Biochemist: What surface of the target does this antibody Fv cover?

The target, an MPN domain-containing protein: MVQMKQEFIEEMVAHAKADLPNECCGILAGPDGKVMKVYRMSNVEASPFRFVMDPGELVQIDTEAGENGWELLAIYHSHTRSEAYPSDTDVRIAGGTAGLWPDVRYVLVSLMDMDDPSVRIFDITNDVVTEEPLEVV

The starting Fv: VH: EVQLVESGAEVKKPGSSVKVSCKASGGSFSLQFVSWVRQAPGQGLEWMGRILPALGKTRYAQKFQGRVTITADESTSTAYMELSSLRSEDTAVYYCARDQFVFLPNYFEYWGQGTTVTVSS VL: QSALTQPASVSGSLGQSVTISCTGTSSDVGRLGDVSWYQQHPGKAPNLMIYDDKPHSGVSNRFSGSKSGNTASLTISGLQAEDEADYYCSSYAGDSLWVFGGGTKLTVL

Predicted structure:
């Protein structure tokens, strides 16, 4: 279960807005399911329709998190014009990352309504999408 | 320019193990997956597994789980595939190939020349 | 059993076109961006020809890929003698696993 302060939700939303018209992506990390840091990442696809994380940044983030005693808790990305729900492409990406980080969750930020952004969190295991409660602390 | 050079052919007895090496030159060894693919005589290509060298993280096809171990040495830019408890049906050419880290589409851009492993009594 | 089905063989005459199919066993396999094509001559390593319907660097534009539903197709136009080879598709198979199709032998008549 992933728990975070409201400021981290606000940071993900700010990142999503800053990267428009492209999808943004990044990592949430911390100990024992508690988010301690948002890592903004480059979307190497630079696309409004999907994201691709930079491999070097991802390895650096994983290494830094480990040095702090933290785990990678979630991968987040934005949808620029659709709801905060994983697409078929997102499920395939999750299948790939699950081979490296099997316990990671997936956070979606939707900017479909710019005045009321939506943030939802999912488990994606064996291509099965299960929504979880986003616990704000 | 990226090149992958594999170790030489091996003849092994049933029940033994083989370890094939794959030395990379050019490009970024640590940040791209190295996959292993085999081909038995007259048969198609069979993906065995992969490693991400920078993290040492692996994934294996279910058929090989428990018998295959894939490792990497970043200091020598060399990946290894070890297959244990060899049987005659493990006779094949073993290829290493580089694939993309978490990118879509996923593809095997560079291939080693192949290592022939023969398992016979 | 392979998750990707290819015909065992196809043939075509010099200068003609041929198409090789690669069909997933479920609606999820071979979806957008996941299929790549490899050419293998006897005694040689496979060689990447097509990814995501685009020819790989240095590959002739006689080779093209397309996709409809869960079927990907490799089309080779203007057949030449050196096109005679085995052709494999590859795709993501879920759960960080990858698969190859069974292979198609192309004979140039």
């Amino acid at each position: 279960m992933v728990q975070m302060k409201q400021e981290f939700i606000e940071e993900m939303v700010a990142h999503a807005k800053a990267d428009l018209p492209n999808e943004c992506c990044g990592i949430l990390a911390g100990p024992d399911g508690k988010v301690m840091k948002v890592y903004r990442m480059s979307n190497v696809e630079a696309s409004p329709f999907r994201f691709v994380m930079d491999p070097g940044e991802l390895v650096q983030i994983d290494t830094e998190a480990g040095e702090n005693g933290w785990e990678l808790l979630a991968i987040y990305h934005s949808h620029t014009r659709s709801e905060a729900y994983p697409s078929d492409t997102d499920v395939r990406i999750a299948g790939g990352t699950a081979g490296l980080w099997p316990d990671v969750r997936y956070v979606l930020v939707s900017l479909m309504d710019m005045d009321d952004p939506s943030v939802r969190i999912f488990d994606i295991t064996n291509d099965v999408v299960t929504e979880e409660p986003l616990e704000v602390v | 320019e990226v090149q992958l050079v594999e170790s030489g052919a091996e003849v092994k007895k049933p029940g033994s193990s083989v370890k094939v090496s794959c030395k990379a030159s050019g490009g970024s060894f640590s940040l791209q997956f190295v996959s292993w693919v085999r081909q038995a005589p007259g048969q198609g290509l069979e993906w065995m597994g992969r490693i991400l060298p920078a993290l040492g993280k692996t994934r294996y096809a279910q058929k090989f789980q428990g018998r295959v171990t894939i490792t990497a040495d970043e200091s020598t830019s060399t990946a290894y595939m070890e297959l244990s408890s060899l049987r005659s049906e493990d006779t094949a050419v073993y290829y290493c190939a580089r694939d993309q880290f978490v990118f879509l589409p996923n593809y095997f851009e560079y291939w080693g020349q192949g290592t022939t492993v023969t398992v016979s009594s | 059993q392979s998750a990707l089905t290819q015909p065992a063989s196809v043939s075509g005459s010099l200068g003609q076109s041929v198409t090789i199919s690669c069909t997933g066993t479920s609606s999820d396999v071979g979806r957008l961006g996941d299929v790549s094509w490899y050419q293998q001559h006897p005694g040689k390593a496979p060689n990447l020809m097509i990814y995501d319907d685009k020819p790989h660097s240095g590959v002739s534009n006689r080779f093209s890929g397309s996709k409809s539903g869960n079927t990907a197709s490799l089309t080779i136009s203007g057949l030449q003698a050196e096109d005679e080879a085995d052709y494999y598709c590859s795709s993501y198979a879920g759960d960080s696993l990858w698969v190859f199709g069974g292979g198609t032998k192309l004979t140039v008549l």

Structural biologist: A mostly helical surface, with a hydrophobic patch around Pro55, Leu58, Val59, Leu100 and Trp101, exposed backbone at Gly95 and Gly96, and charges including Arg92 and Asp127. Antibody residues carry VH or VL, and the rest are the target's, all numbered sequentially along each chain. Every structure and change in binding here is a prediction, not a measurement.

Biochemist: What happens with VH L31V and VH F103H?

Structural biologist: VH Leu31 rests on Gly56 and Val59, and VH Phe103 on Val52. The mutant is predicted to leave binding about the same, so the starting design remains the current lead. The valine keeps both contacts, while the histidine adds Met53 and Ile93 without evident net benefit.

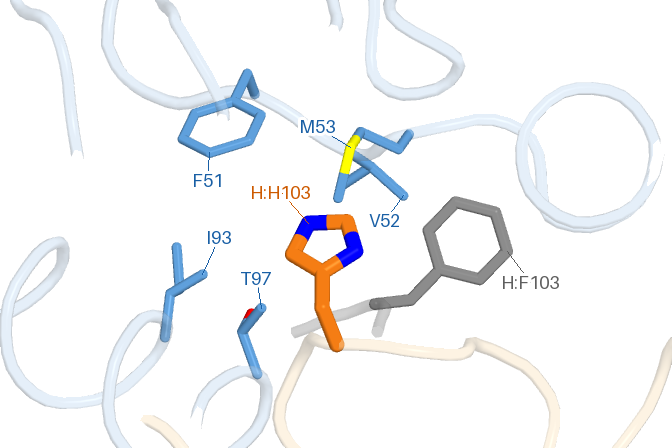
VH F103H near Val52, Met53 and Ile93, with the old binder overlaid on the new pose, the old side chain gray, the new orange and target residues blue. Only one of the repeated predictions is pictured each time, with dashes for its possible hydrogen bonds; the text goes by what most predictions agree on, which may be fewer bonds.

Biochemist: And VH P105F with VL Y92L?

Structural biologist: VH Pro105 has no consistent target contact, while VL Tyr92 lies against Arg92 and Gly95. This pair is predicted to strengthen binding and becomes the current lead. The phenylalanine finds no steady partner and the leucine only grazes Gly96, so contacts don't explain the gain.

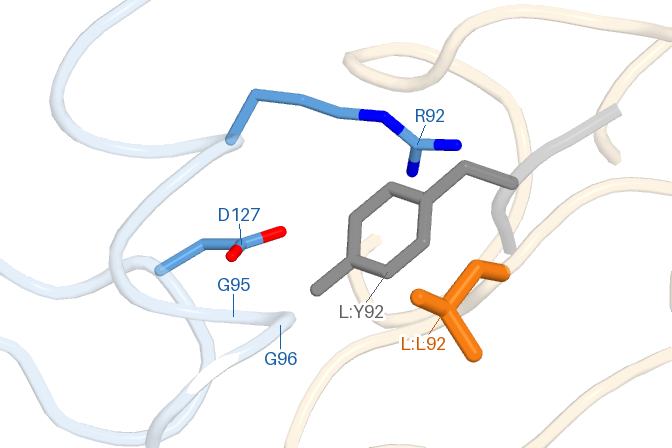
VL Y92L beside Arg92, Gly95 and Gly96.

Biochemist: What about VH F103Y with VL L92E?

Structural biologist: VH Phe103 now sits among Met53, Leu58, Ile93, Gly96 and Thr97, and VL Leu92 brushes Gly96. The mutant is predicted to weaken binding and is dropped. The tyrosine adds Val52 and a hydrogen bond to the Met53 backbone, while the glutamate skims Gly95 and Gly96. Partly desolvating these polar groups may cost more than the bond repays.

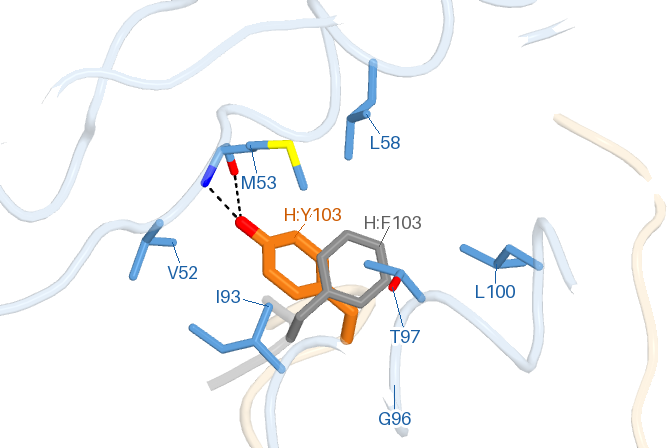
VH F103Y among Val52, Met53, Leu58 and Ile93.

Biochemist: How do VH K57M and VH F101L fare?

Structural biologist: VH Lys57 touches Leu100 and hydrogen-bonds to its backbone, and VH Phe101 meets Pro55. Replacing both is predicted to weaken binding sharply, so both stay. No reliable pose emerges. Methionine cannot make lysine's hydrogen bond, but the missing ring could matter too.

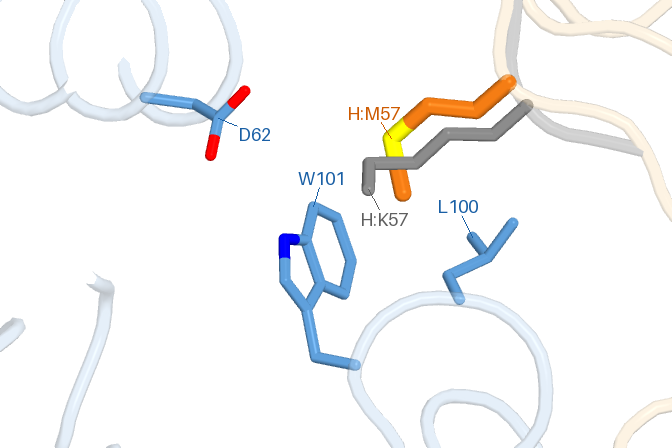
VH K57M with Asp62, Leu100 and Trp101.

Biochemist: What does VL D34Y do?

Structural biologist: VL Asp34 hardly reaches Arg92 in the current lead. The replacement is predicted to strengthen binding and is carried forward. The tyrosine lies against Arg92, while VH Leu104 gains Thr89 and VH Phe105 gains the target's Arg50. A broad ring probably suits this arginine better than a carboxylate making only glancing contact.

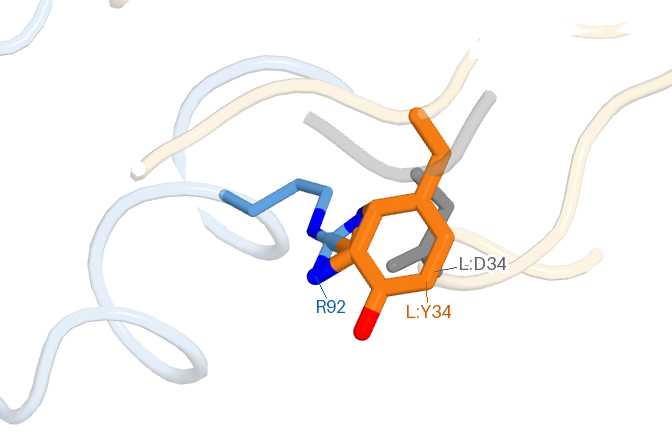
VL D34Y next to Arg92.

Biochemist: And VH F33Y with VL R31K?

Structural biologist: VH Phe33 contacts Leu100, and VL Arg31 now forms a salt bridge with Asp88. Together the replacements are predicted to weaken binding, and neither is kept. Both interactions survive, but VH Phe103 loses Leu100 and VH Phe105 loses the target's Arg50, suggesting an indirect cost.

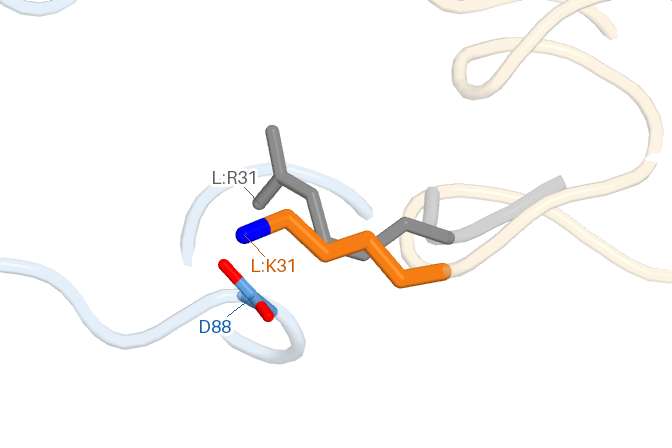
VL R31K beside Asp88.

Biochemist: What of VH L55Q with VL S27L?

Structural biologist: VH Leu55 nestles against Val59, Asp62 and Trp101, and VL Ser27 hydrogen-bonds to Asp127. This mutant is predicted to weaken binding greatly and is discarded. Its pose is too uncertain to interpret. A polar group on a largely hydrophobic patch, or the loss of the serine hydroxyl, could be responsible.

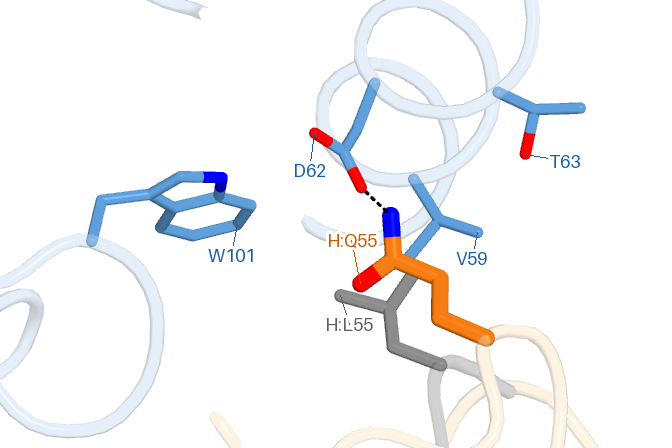
VH L55Q with Val59, Asp62 and Trp101.

Biochemist: How about VH F33W with VL G33E?

Structural biologist: VH Phe33 leans on Leu100, while VL Gly33 just reaches Arg92. The pair is predicted to weaken binding severely, so the current lead stands. The tryptophan keeps Leu100 and the glutamate meets Arg92, but the pose moves. Despite some new contacts, VH Phe101 loses Pro55 and Leu100, and VH Phe103 loses Ile93. Added bulk at either site may displace that loop.

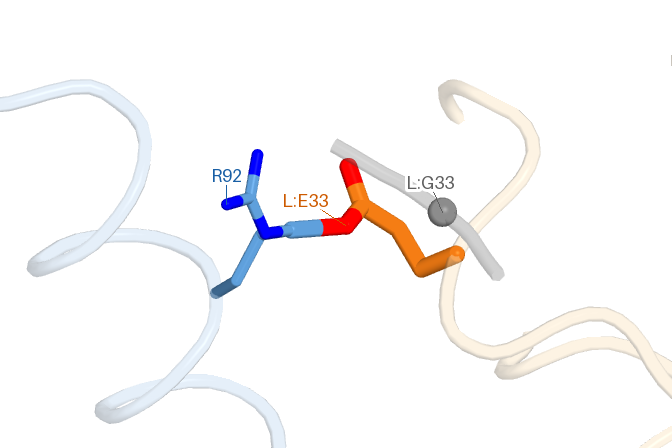
VL G33E next to Arg92.

Biochemist: And VH F103M with VL R31W?

Structural biologist: VH Phe103 contacts Met53, Leu58, Ile93, Gly96, Thr97 and Leu100, and VL Arg31 pairs with Asp88. These replacements are predicted to weaken binding and are set aside. The methionine merely brushes Ile93 and Thr97, and the tryptophan touches Asp88 without a salt bridge. Either lost packing or lost charge could explain it.

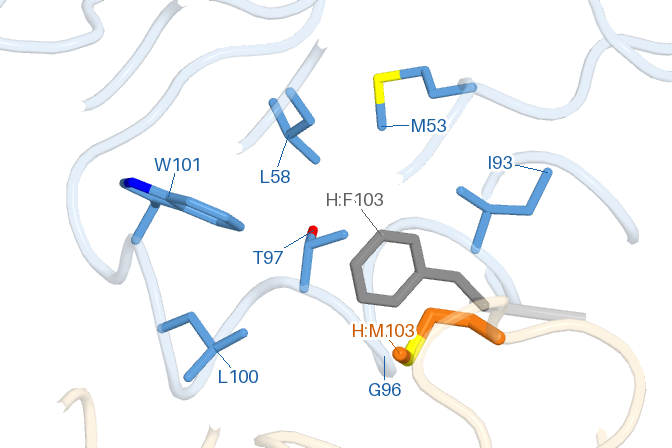
VH F103M among Met53, Leu58, Ile93 and Thr97.

Biochemist: What happens with VH A54G?

Structural biologist: VH Ala54 sits against Val59. Removing its methyl group is predicted to weaken binding, so alanine stays. Glycine scarcely reaches Val59, although VL Leu32 gains a backbone hydrogen bond to Arg92. The methyl probably supplies useful packing, and glycine may also loosen the loop.

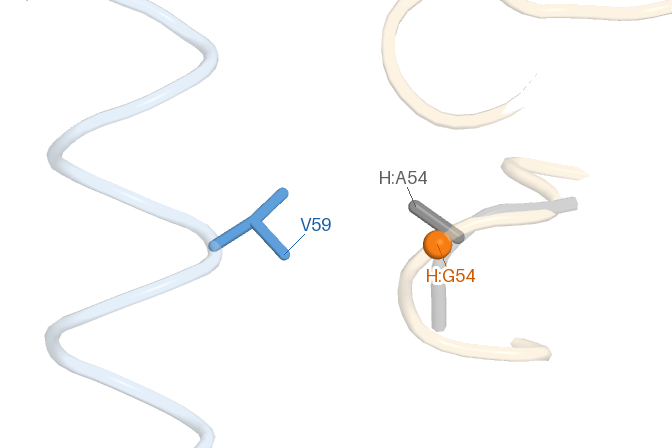
VH A54G beside Val59.

Biochemist: What about VH F101N with VL L97V?

Structural biologist: VH Phe101 covers Pro55, Leu58 and Leu100, whereas VL Leu97 has no lasting target contact. The mutant is predicted to weaken binding markedly and is dropped. Neither new residue engages the target steadily, and VH Phe103 loses Ile93, Gly96 and Leu100, though contacts appear elsewhere. Losing the ring is the likelier cause, but it isn't isolated.

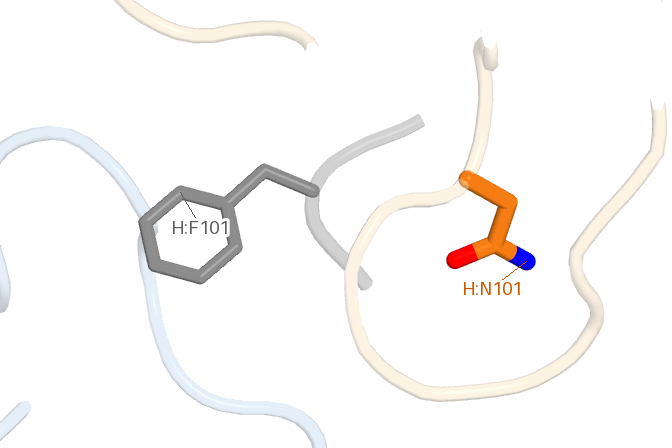
VH F101N, with the old binder overlaid on the new pose and no target residue close enough to draw.

Biochemist: And VL R31K alone?

Structural biologist: VL Arg31 makes the salt bridge to Asp88. Lysine is predicted to leave binding essentially unchanged, and the current lead keeps arginine. The bridge persists, so either positive side chain seems adequate. That points to VH F33Y as the likely liability when the two are combined.

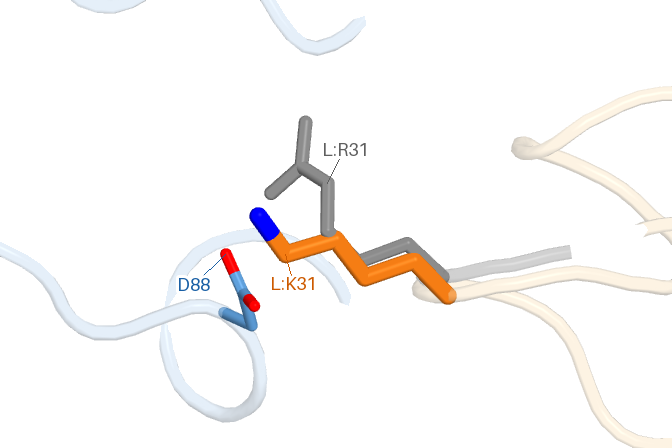
VL R31K with Asp88.

Biochemist: How do VH L52F and VH V102P fare?

Structural biologist: VH Leu52 contacts Leu100, and VH Val102 grazes the target's Val52. The combination is predicted to strengthen binding and becomes the current lead. In a shifted pose, VH Phe52 meets Val59, VH Pro102 covers Gly96 and Thr97, and VL Ser96 gains a backbone hydrogen bond with Gly95. VH Phe103 trades Ile93, Gly96 and Thr97 for Val52. Proline may stiffen the loop helpfully, but neither replacement can be credited alone.

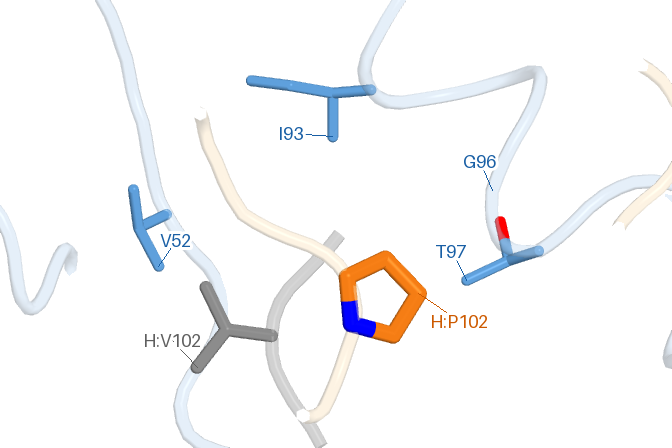
VH V102P near Val52, Gly96 and Thr97.

Biochemist: What of VH K57M with VL S96M?

Structural biologist: VH Lys57 lies along Leu100 and Trp101, and VL Ser96 hydrogen-bonds to the backbones of Gly95 and Gly96. This mutant is predicted to weaken binding greatly and is discarded. VH Met57 keeps only Leu100, VL Met96 touches Gly96 and Gly99 without those bonds, and VH Pro102 loses Gly96 and Thr97. The missing bonds may matter, though both mutants containing VH K57M fare badly.

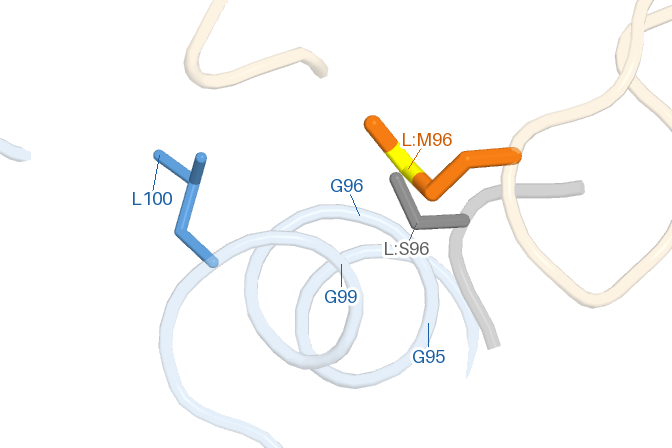
VL S96M beside Gly95, Gly96 and Gly99.

Biochemist: And VH F101Y with VL S27R?

Structural biologist: VH Phe101 rests on Pro55 and Leu58, and VL Ser27 hydrogen-bonds to Asp127. The pair is predicted to weaken binding and isn't kept. The arginine touches Asn126 and forms a salt bridge with Asp127, but the tyrosine has no stable contact, and VH Pro102 leaves Gly96 and Thr97. Disturbed loop packing may outweigh the new bridge.

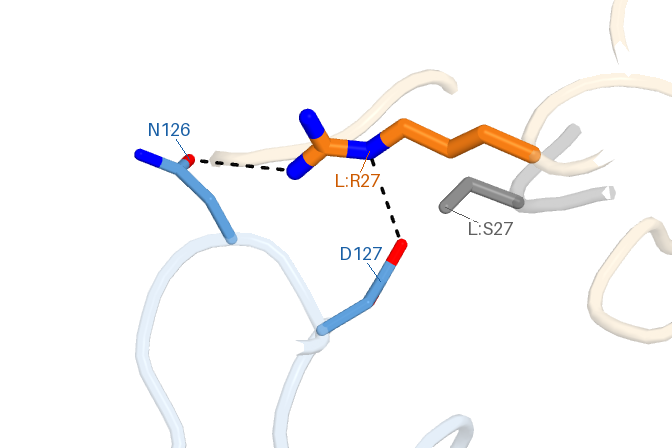
VL S27R near Asn126 and Asp127.

Biochemist: Which design comes out best?

Structural biologist: The one combining VH L52F, VH V102P, VH P105F, VL D34Y and VL Y92L. Together they are predicted to strengthen binding greatly over the start, with a confidently modelled interface.

Its sequence: VH: EVQLVESGAEVKKPGSSVKVSCKASGGSFSLQFVSWVRQAPGQGLEWMGRIFPALGKTRYAQKFQGRVTITADESTSTAYMELSSLRSEDTAVYYCARDQFPFLFNYFEYWGQGTTVTVSS VL: QSALTQPASVSGSLGQSVTISCTGTSSDVGRLGYVSWYQQHPGKAPNLMIYDDKPHSGVSNRFSGSKSGNTASLTISGLQAEDEADYYCSSLAGDSLWVFGGGTKLTVL

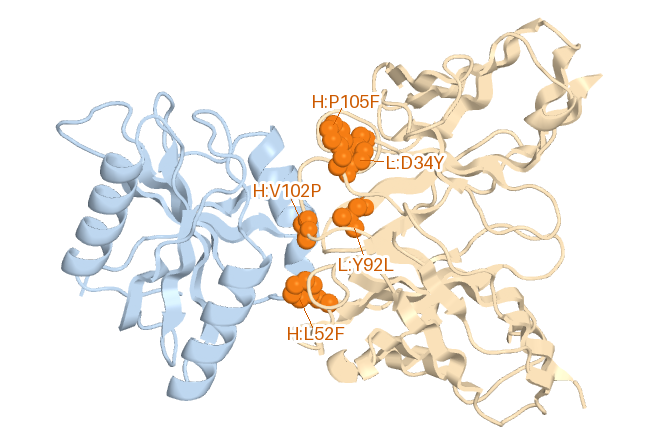
The final complex, with the target pale blue, the binder pale orange and side chains that differ from the start as orange spheres.

Biochemist: So what does this target want from a binder?

Structural biologist: The predictions favor hydrophobic coverage: VH Phe52, VH Ala54 and VH Leu55 around Val59, VH Phe33 on Leu100, and phenylalanines at VH 101 and VH 103 flanking VH Pro102. They also favor VL Tyr34 against Arg92, a positive side chain at VL 31 for Asp88, VL Ser96 bonding to the glycine backbone, and VH Lys57 beside Leu100 and Trp101.

They argue against trimming VH Ala54 and, less directly because those replacements come in pairs, against polar groups at VH 55 or VH 101 and larger rings at VH 33. An extra hydrogen bond or salt bridge is no assurance of stronger predicted binding, so preserve the surrounding packing.